# An antibody Fv against ribosomal protein bS6

The starting design is an antibody Fv that lies across the β-sheet of bS6, a protein of the bacterial small ribosomal subunit. All structures and binding outcomes here are computational estimates, and none has been measured.

Target: MRKYEGMIIIDPKLEEEKIKEKIEDVKKIIEKKGKIEKIDEWGKRQLAYPIKKREEGYYLVIEFEADGSVIQDLRKHMDIGTDYLRYMFIRR

Starting design: VH: QVQLVQSGAEVKKPGSSVKVSCKASGGSFSLSFISWVRQAPGQGLEWMGGIFPIFREANYAQKFQGRVTITADESTSTAYMELSSLRSEDTAVYYCARESLRVEGGKEKVIWGQGTMVTVSS VL: DIQMTQSPSTLSASVGDRVTITCRASQSVSNYLAWYQQKPGKAPKLLIYKASILQSGVPSRFSGSGSGTEFTLTISSLQPDDFATYYCQQDYSFPYTFGGGTKVEIK

Structure prediction before any mutation:
């Protein structure tokens, strides 16, 4: 079990309910093999540069403990489709 | 208790470069946005640029594009601002400021370093 | 770039006065507007973020309002500790930009 910090950027054009669903998807993946310590929504902000033709993003920050395999599961999930614009995880 | 401690004052000649450090303690360095802001004597605040340490990507105000480089080192929780081709007009106090991207119950949303005086004189 | 215009640039007031400082953005910044206080020789201190949210530890005599392009900082009853320079800053769009400042002086 290792500690991770992450930032996830969700498509801001999604309906509020869909954004909520995308956040819950992330939580479910982590909770299968780990524990969420904190999750916070920084909210809608301008992107440093356009991603998938979006000028803004919905920023989510997360702290959790998990085995490294959860990072692979998260990437697999978030790389499908266009609802997640960008993400990054670092180990502490 | 989050603190930002900057490197000491510097005296530089025109044409040289300066690199100012900003070490963060407390809170998450990765889940933050670090800005660099300068203030010339008797003048207002001027945003130079900022960085998300987790992405290691910086944004710069156009005025400084090409002369400023902002970086972050996760392992030491330190951000850096390097300004090149210094001119007398670059004489200012340089501040770093950290915005927490998390909800920090009871803590300040934005914390500032103490400032670093950079004097450019021939 | 989004220009932030602050008014007035200088304000003379007495202890107990209601003080109002305005900030206008050249285009909408939604509610991504912060207010800072700065005393000579010191770093700026955050008072208000997201236009109206009071930073923890800041006295309740400070309040912020507005959205879009027009914003106001109000000090309901000026205290001796409040003589300082105040800056607004938009943090919606890069590059982030500050207003020119409002110096609040003793009358």
């Amino acid at each position: 079990m290792r500690k991770y910090e992450g930032m996830i950027i969700i498509d801001p054009k999604l309906e509020e309910e869909k954004i909520k669903e995308k956040i819950e998807d992330v939580k479910k993946i982590i909770e299968k093999k780990g524990k969420i310590e904190k999750i916070d929504e920084w909210g809608k902000r301008q992107l440093a540069y356009p991603i998938k033709k979006r000028e803004e993003g919905y920023y989510l920050v997360i702290e959790f403990e998990a085995d490294g395999s959860v990072i692979q599961d998260l990437r697999k999930h978030m790389d499908i489709g266009t609802d997640y614009l960008r993400y990054m995880f670092i180990r502490r | 208790q989050v603190q930002l401690v900057q490197s000491g004052a510097e005296v530089k000649k025109p044409g040289s470069s300066v690199k100012v450090s900003c070490k963060a303690s407390g809170g998450s360095f990765s889940l933050s946005f670090i800005s660099w802001v300068r203030q010339a004597p008797g003048q207002g605040l001027e945003w130079m640029g900022g960085i998300f340490p987790i992405f290691r990507e910086a944004n710069y105000a156009q005025k400084f594009q090409g002369r400023v480089t902002i970086t972050a080192d996760e392992s030491t929780s330190t951000a850096y601002m390097e300004l090149s081709s210094l001119r007398s007009e670059d004489t200012a106090v340089y501040y770093c400021a950290r915005e927490s991207l998390r909800v920090e119950g009871g803590k300040e949303k934005v914390i500032w370093g103490q400032g670093t005086m950079v004097t450019v004189s021939s | 770039d989004i220009q932030m215009t602050q008014s007035p640039s200088t304000l003379s007031a007495s202890v107990g006065d209601r003080v109002t400082i305005t900030c206008r953005a050249s285009q909408s910044v939604s509610n991504y507007l912060a207010w800072y206080q700065q005393k000579p020789g010191k770093a700026p201190k955050l008072l208000i973020y997201k236009a109206s949210i009071l930073q923890s530890g800041v006295p309740s005599r400070f309040s912020g309002s507005g959205s879009g392009t027009e914003f106001t900082l109000t000090i309901s009853s000026l205290q001796p500790d409040d003589f300082a320079t105040y800056y607004c800053q938009q943090d919606y769009s890069f590059p982030y930009t500050f207003g020119g400042g409002t110096k609040v002086e003793i009358k």

Numbering runs sequentially along each chain. Binder residues are marked HC (heavy chain) or LC (light chain), and unmarked residues are the target's.

HC F52, HC I54 and HC F55 from CDR-H2, with HC L31 and HC L101, cover a largely hydrophobic surface that includes M7, I9, W42, V61, M88 and I90. Around it, HC S28 hydrogen-bonds to E5, HC E57 pairs with R86, and HC R102 pairs with E63. The light chain meets the stretch from K44 to L47.

## CDR-H1 and the first two light-chain loops

Trial 1 tests HC L31N with LC Y32S, and the predicted verdict on binding is strongly unfavorable. In the starting design, HC L31 packs against E5, V61 and E63, while LC Y32 rests on R45 and hydrogen-bonds to it and to the K44 backbone. The variant has no reliable pose. Asparagine is more polar than leucine and serine lacks tyrosine's reach, so either swap could be responsible.

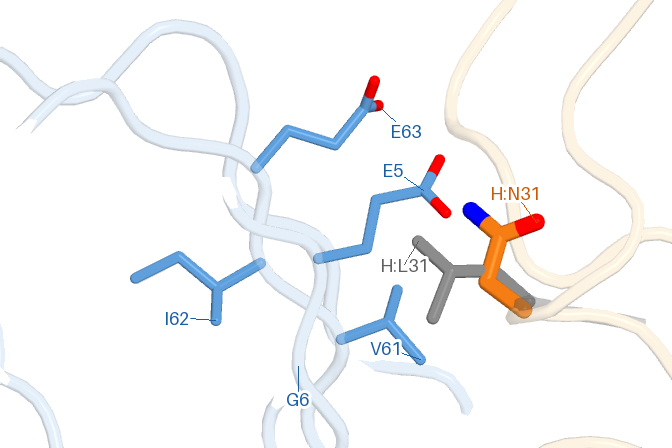
HC L31N, laid onto the earlier design's pose, near E5, V61 and E63, with the old side chain gray, the new one orange and the target blue. These views use one predicted model apiece and draw its polar contacts as dashes; the discussion ignores those that don't recur across predictions.

In trial 2, incorporating LC Q55A is predicted to leave affinity about the same. Neither side chain makes steady contact with the target from this CDR-L2 position. A backbone hydrogen bond appears between LC Y92 and Q46 without evident benefit, and the starting design remains the running best.

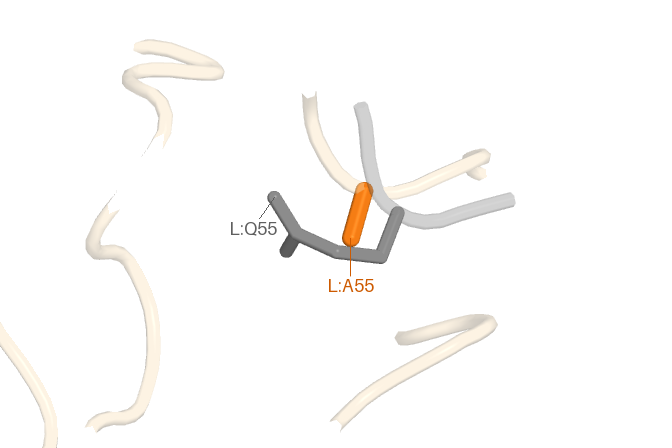
LC Q55A, with no target residue close enough to draw.

## CDR-H2 and the sheet face

Trial 3 changes the binder by HC L31A and HC F55D, and the modelled result is a severe impairment. HC F55 normally lies against M7, I9, R86 and M88. Aspartate would put a charge on that greasy patch, while alanine shortens the HC L31 side chain that reaches V61. No dependable pose emerges, so these remain inferences, and the pair is dropped.

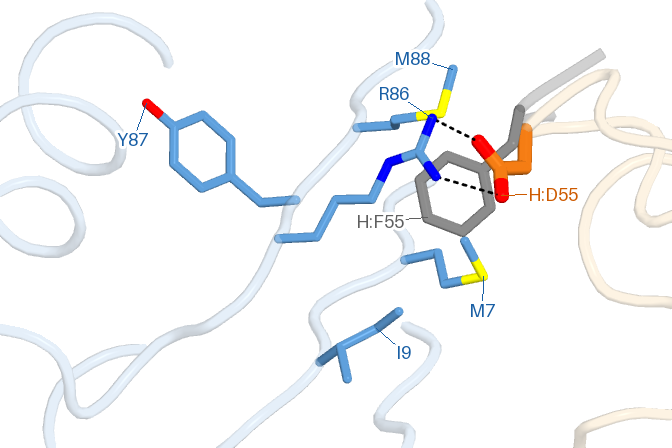
HC F55D beside M7, I9, R86 and M88.

For the trial 4 variant, with HC F55N, HC S100V, HC R102T and LC F94H, predicted binding strength shrinks sharply. The swaps remove the HC F55 ring, the charge that pairs HC R102 with E63, and the phenylalanine that packs on L47. HC S100 only grazes W42 to begin with. The complex cannot be placed with confidence, nor the damage assigned to one swap.

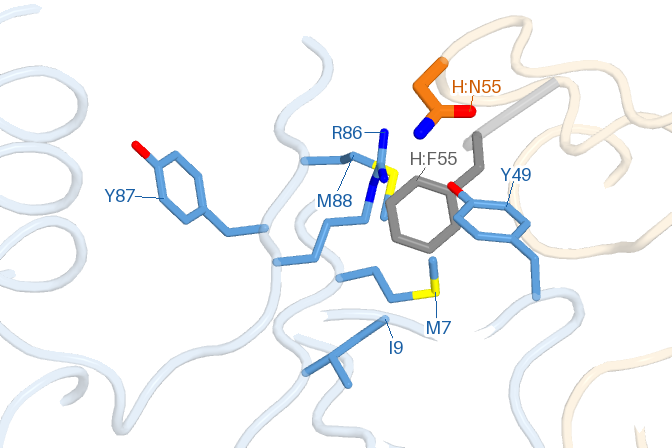
HC F55N near M7, I9, R86 and M88.

Carrying HC F55T and HC V103Y in trial 5, the binder is expected to attach less firmly. Threonine only brushes M7, R86 and M88 and no longer reaches I9. HC Y103 keeps the backbone hydrogen bonds to K38 and D40 but loses valine's packing on D40. HC R102 now packs there instead, close to the like charge of K38. Poorer coverage of the sheet is a plausible cause, though not an isolated one. The starting design is still the running best.

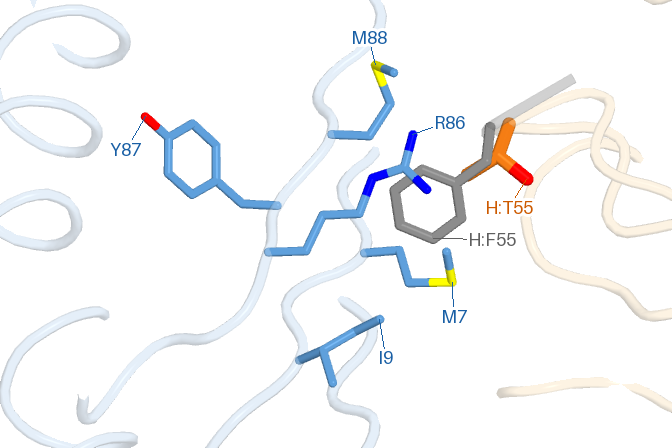
HC F55T near M7, I9, R86 and M88.

## CDR-L3 and its neighboring loops

Trial 6 checks LC Y96F in silico, and it looks like an upgrade. The tyrosine has no steady target contact, and the phenylalanine just grazes W42. Nearby, LC Y32 gains packing on K44, LC Y92 packs on R45, and LC D91 makes a backbone hydrogen bond to R45, while LC F94 loses its bond to Q46. Removing the hydroxyl may let the light chain settle more closely against this strand. The variant becomes the running best.

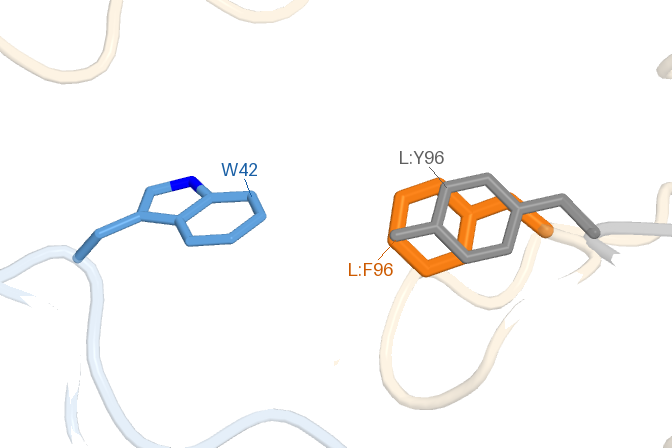
LC Y96F beside W42.

Looking at HC S30D, HC L31Q, LC Y32N and LC F94P in trial 7, the computed verdict is heavily against binding. In the running best, HC S30 packs on I90 and LC F94 on A48, HC L31 reaches V61, and LC Y32 lies along K44 and R45. The swaps bring an acid near E5, make the leucine site polar and remove both aromatic rings. Any of these might explain why no credible pose is found, and none is kept.

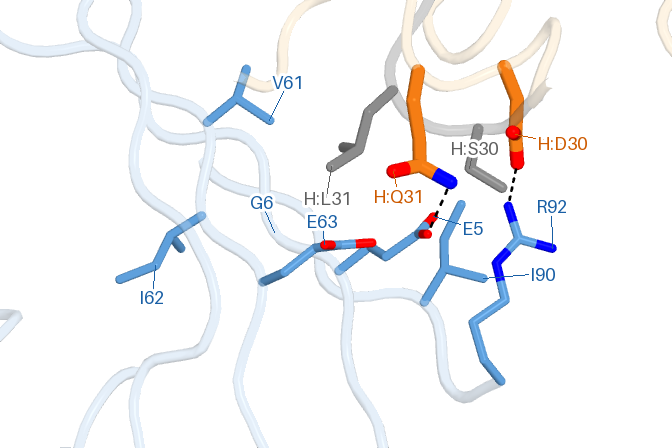
HC L31Q and HC S30D near E5, V61, E63 and I90.

## CDR-H2 and CDR-H3 across the sheet

In trial 8, incorporating HC F55R is predicted to reduce affinity greatly. This swap comes alone, so the loss of a trustworthy pose can be traced to one position. Phenylalanine offers a flat, nonpolar face to M7, I9 and M88, whereas arginine would bring a positive charge there, next to R86. Together with the smaller polar replacements, this suggests that the site wants hydrophobic bulk. HC F55 stays.

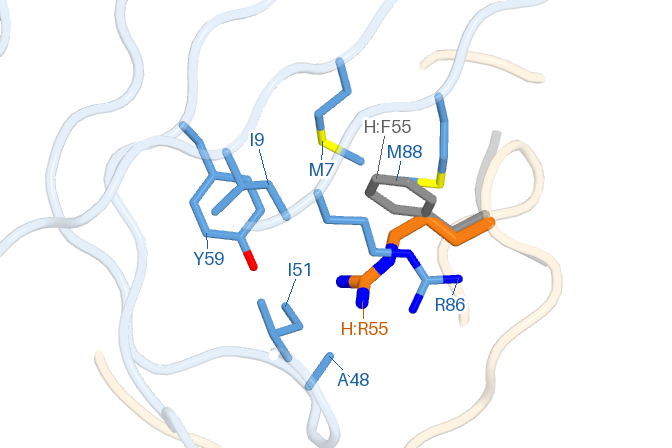
HC F55R among M7, I9, R86 and M88.

Trial 9 changes the binder by HC V103E and LC N31I, and what follows is a predicted enhancement. In the running best, HC V103 has only a glancing contact with K38 and D40. HC E103 makes backbone hydrogen bonds to both and packs on D40, recovering contacts seen in the starting design. No salt bridge to K38 appears, so better seating of the loop is a likelier explanation than charge pairing. LC 31 has no steady target contact before or after, but an indirect contribution cannot be excluded. Both swaps enter the running best.

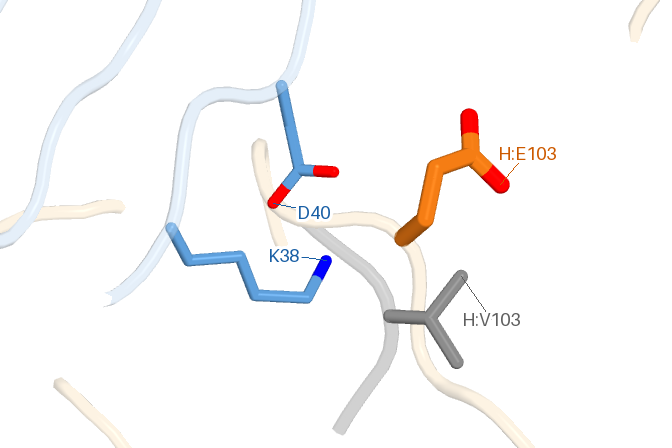
HC V103E beside K38 and D40.

For the trial 10 variant, with HC S28H, HC I54T, HC L101Q and LC F94Y, computed binding strength falls steeply. HC I54 ordinarily packs on G6, M7, M88 and I90, and HC L101 on M7, W42 and V61. Making both polar probably undermines the center of the interface. The serine bonded to E5 and the ring against A48 change too, however, and there is no reliable pose to tell the effects apart. The set is discarded.

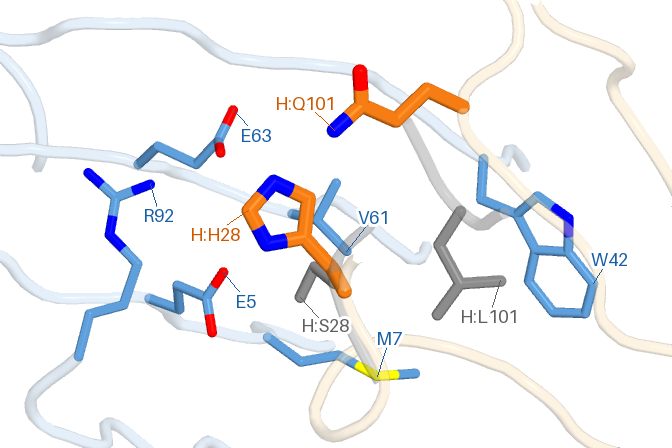
HC L101Q and HC S28H, laid onto the earlier design's pose, near E5, M7, W42 and V61.

## Around W42 and R45

Carrying HC E99Y in trial 11, the binder is predicted to hold the target less firmly. The glutamate, at the base of CDR-H3, packs on W42 and hydrogen-bonds to it. Tyrosine makes no steady contact, and HC E57 also loses its hydrogen bond to Y49. The larger ring presumably cannot reproduce the carboxylate's geometry, and HC E99 is retained.

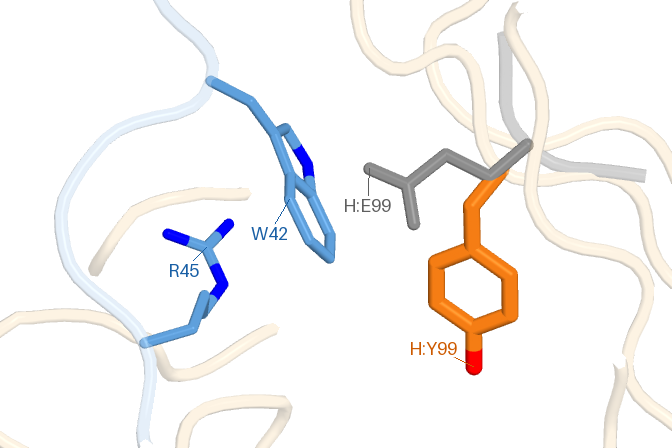
HC E99Y near W42 and R45.

Trial 12 checks HC F33L, HC G105N, LC I53S and LC S93A in silico, and the combination looks like an improvement. HC L33 packs on W42, where phenylalanine had no steady contact, perhaps because the smaller, branched side chain fits better. LC A93 gives up serine's hydrogen bond to Q46 but keeps the packing. HC 105 and LC 53 have no steady contact in either form. The new packing is an appealing explanation, but no swap is tested alone. All four join the running best.

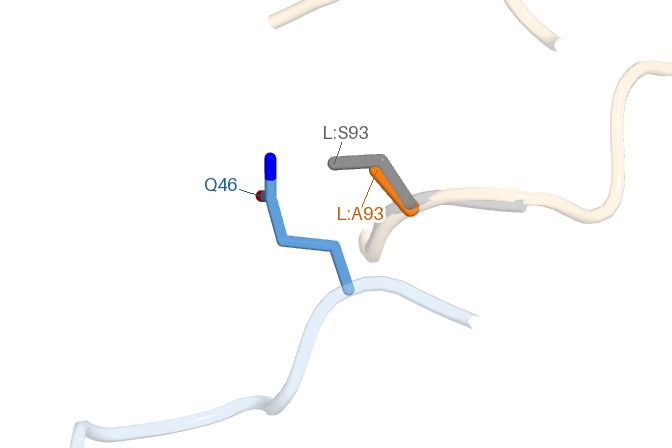
LC S93A beside Q46.

Looking at HC L33F, HC E99M, HC E103L and LC D91A in trial 13, the predicted verdict is decidedly unfavorable. Restoring HC F33 loses the packing on W42, and HC M99 touches that tryptophan without hydrogen-bonding to it. LC A91 keeps its backbone bond to R45 but forfeits aspartate's salt bridge. HC L103 preserves the glutamate's contacts with K38 and D40, so suspicion falls mainly on the losses around W42 and R45. The running best stands.

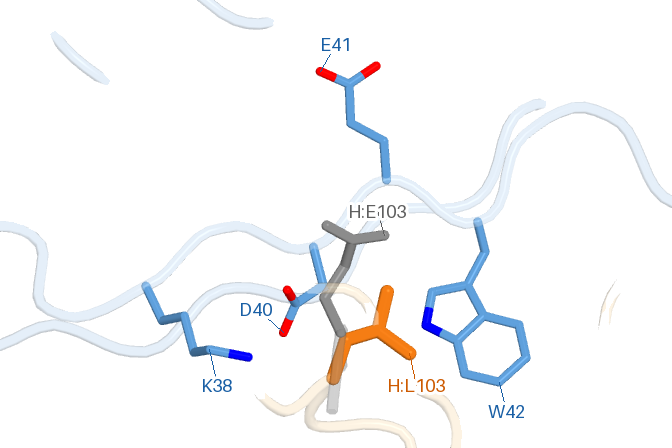
HC E103L near K38, D40, E41 and W42.

In trial 14, incorporating HC S28N, HC E103D, LC Y32R and LC F94Y is expected to cut affinity substantially. LC R32 trades tyrosine's contacts with K44 and R45 for a bond to the W42 backbone, and sits near the positive R45. HC D103 keeps the backbone bonds but loses packing and brings its charge close to D40. LC Y92 also loses its packing on Q46. HC N28 still bonds to E5, and LC Y94 adds contacts with Q46 and L47, so repulsion and lost packing are the likelier culprits. Nothing is carried forward.

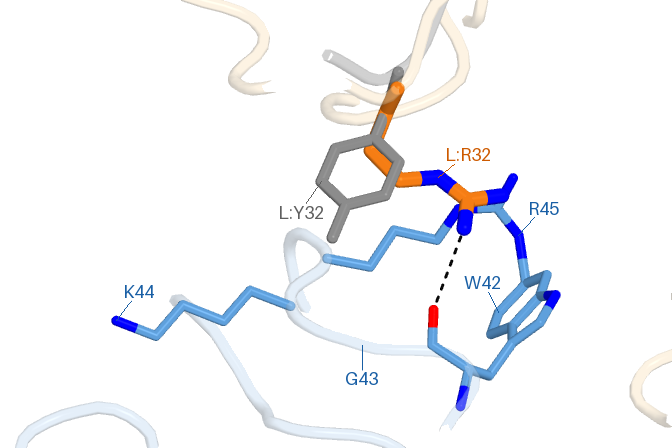
LC Y32R near W42, G43, K44 and R45.

## The flanks of the interface and CDR-H3

Trial 15 changes the binder by HC F55E and LC Y32L, and a major impairment is predicted. HC E55 forms a salt bridge with R86 and still touches M7, but gives up I9, Y87 and M88. LC L32 packs on R45 while losing both the packing and the hydrogen bond at K44. HC L101 also leaves M7. Neither the salt bridge nor new packing by HC E74 on I90 and HC R102 on E63 appears to compensate, and both aromatics stay.

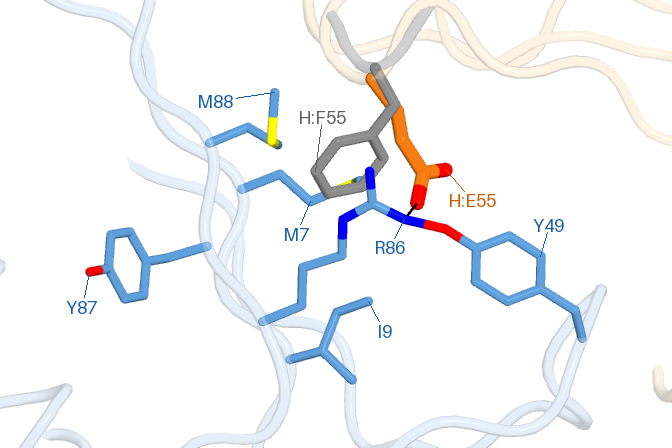
HC F55E beside M7, I9, R86, Y87 and M88.

For HC E108Q in trial 16, predicted binding strength persists essentially unchanged. Neither residue makes steady target contact from this part of CDR-H3, which probably explains why removing the charge matters so little. HC R102 gains packing on E63, but the running best is not displaced.

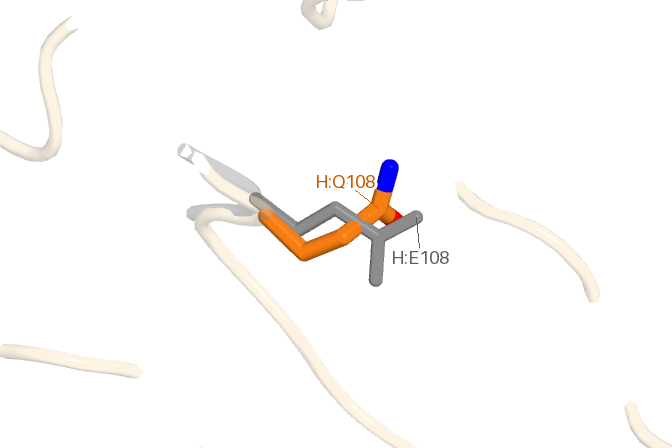
HC E108Q, with no target residue near enough to draw.

## What bS6 asks of a binder

The overall best is the trial 12 design, which has a confidently modelled interface and is predicted to bind far better than the start. It carries HC F33L, HC V103E, HC G105N, LC N31I, LC I53S, LC S93A and LC Y96F.

Final design: VH: QVQLVQSGAEVKKPGSSVKVSCKASGGSFSLSLISWVRQAPGQGLEWMGGIFPIFREANYAQKFQGRVTITADESTSTAYMELSSLRSEDTAVYYCARESLREENGKEKVIWGQGTMVTVSS VL: DIQMTQSPSTLSASVGDRVTITCRASQSVSIYLAWYQQKPGKAPKLLIYKASSLQSGVPSRFSGSGSGTEFTLTISSLQPDDFATYYCQQDYAFPFTFGGGTKVEIK

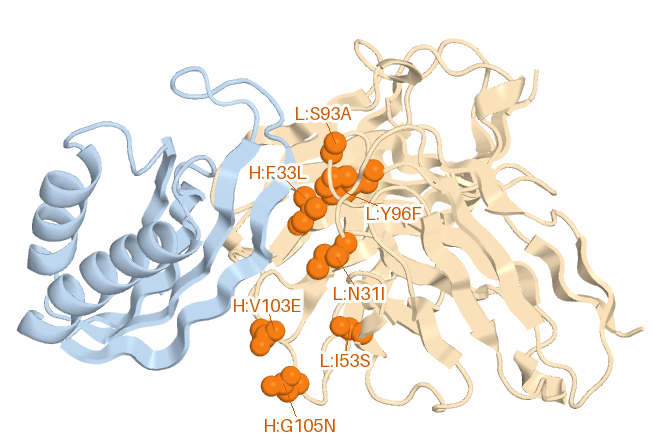
The whole final complex, with the target pale blue, the binder pale orange and side chains that differ from the start as orange spheres.

The predictions favor broad nonpolar coverage of the sheet. The clearest case is HC F55 over M7, I9 and M88, supported by HC L31, HC F52, HC I54 and HC L101, although the evidence for those neighbors comes from contacts or combined swaps. At W42, they favor a hydrogen-bonding glutamate at HC 99, with leucine at HC 33 and phenylalanine at LC 96. Along K44 and R45, the preferred design has tyrosine at LC 32 and aspartate at LC 91. HC 103 works largely through its backbone, with glutamate in the best design, while HC E57 and HC R102 supply opposite charges to R86 and E63.

The predictions disfavor small, polar or charged replacements on the hydrophobic face, even when one gains a salt bridge. They also argue against losing the hydrogen bond to W42, or placing a positive charge beside R45 or a short acid against D40.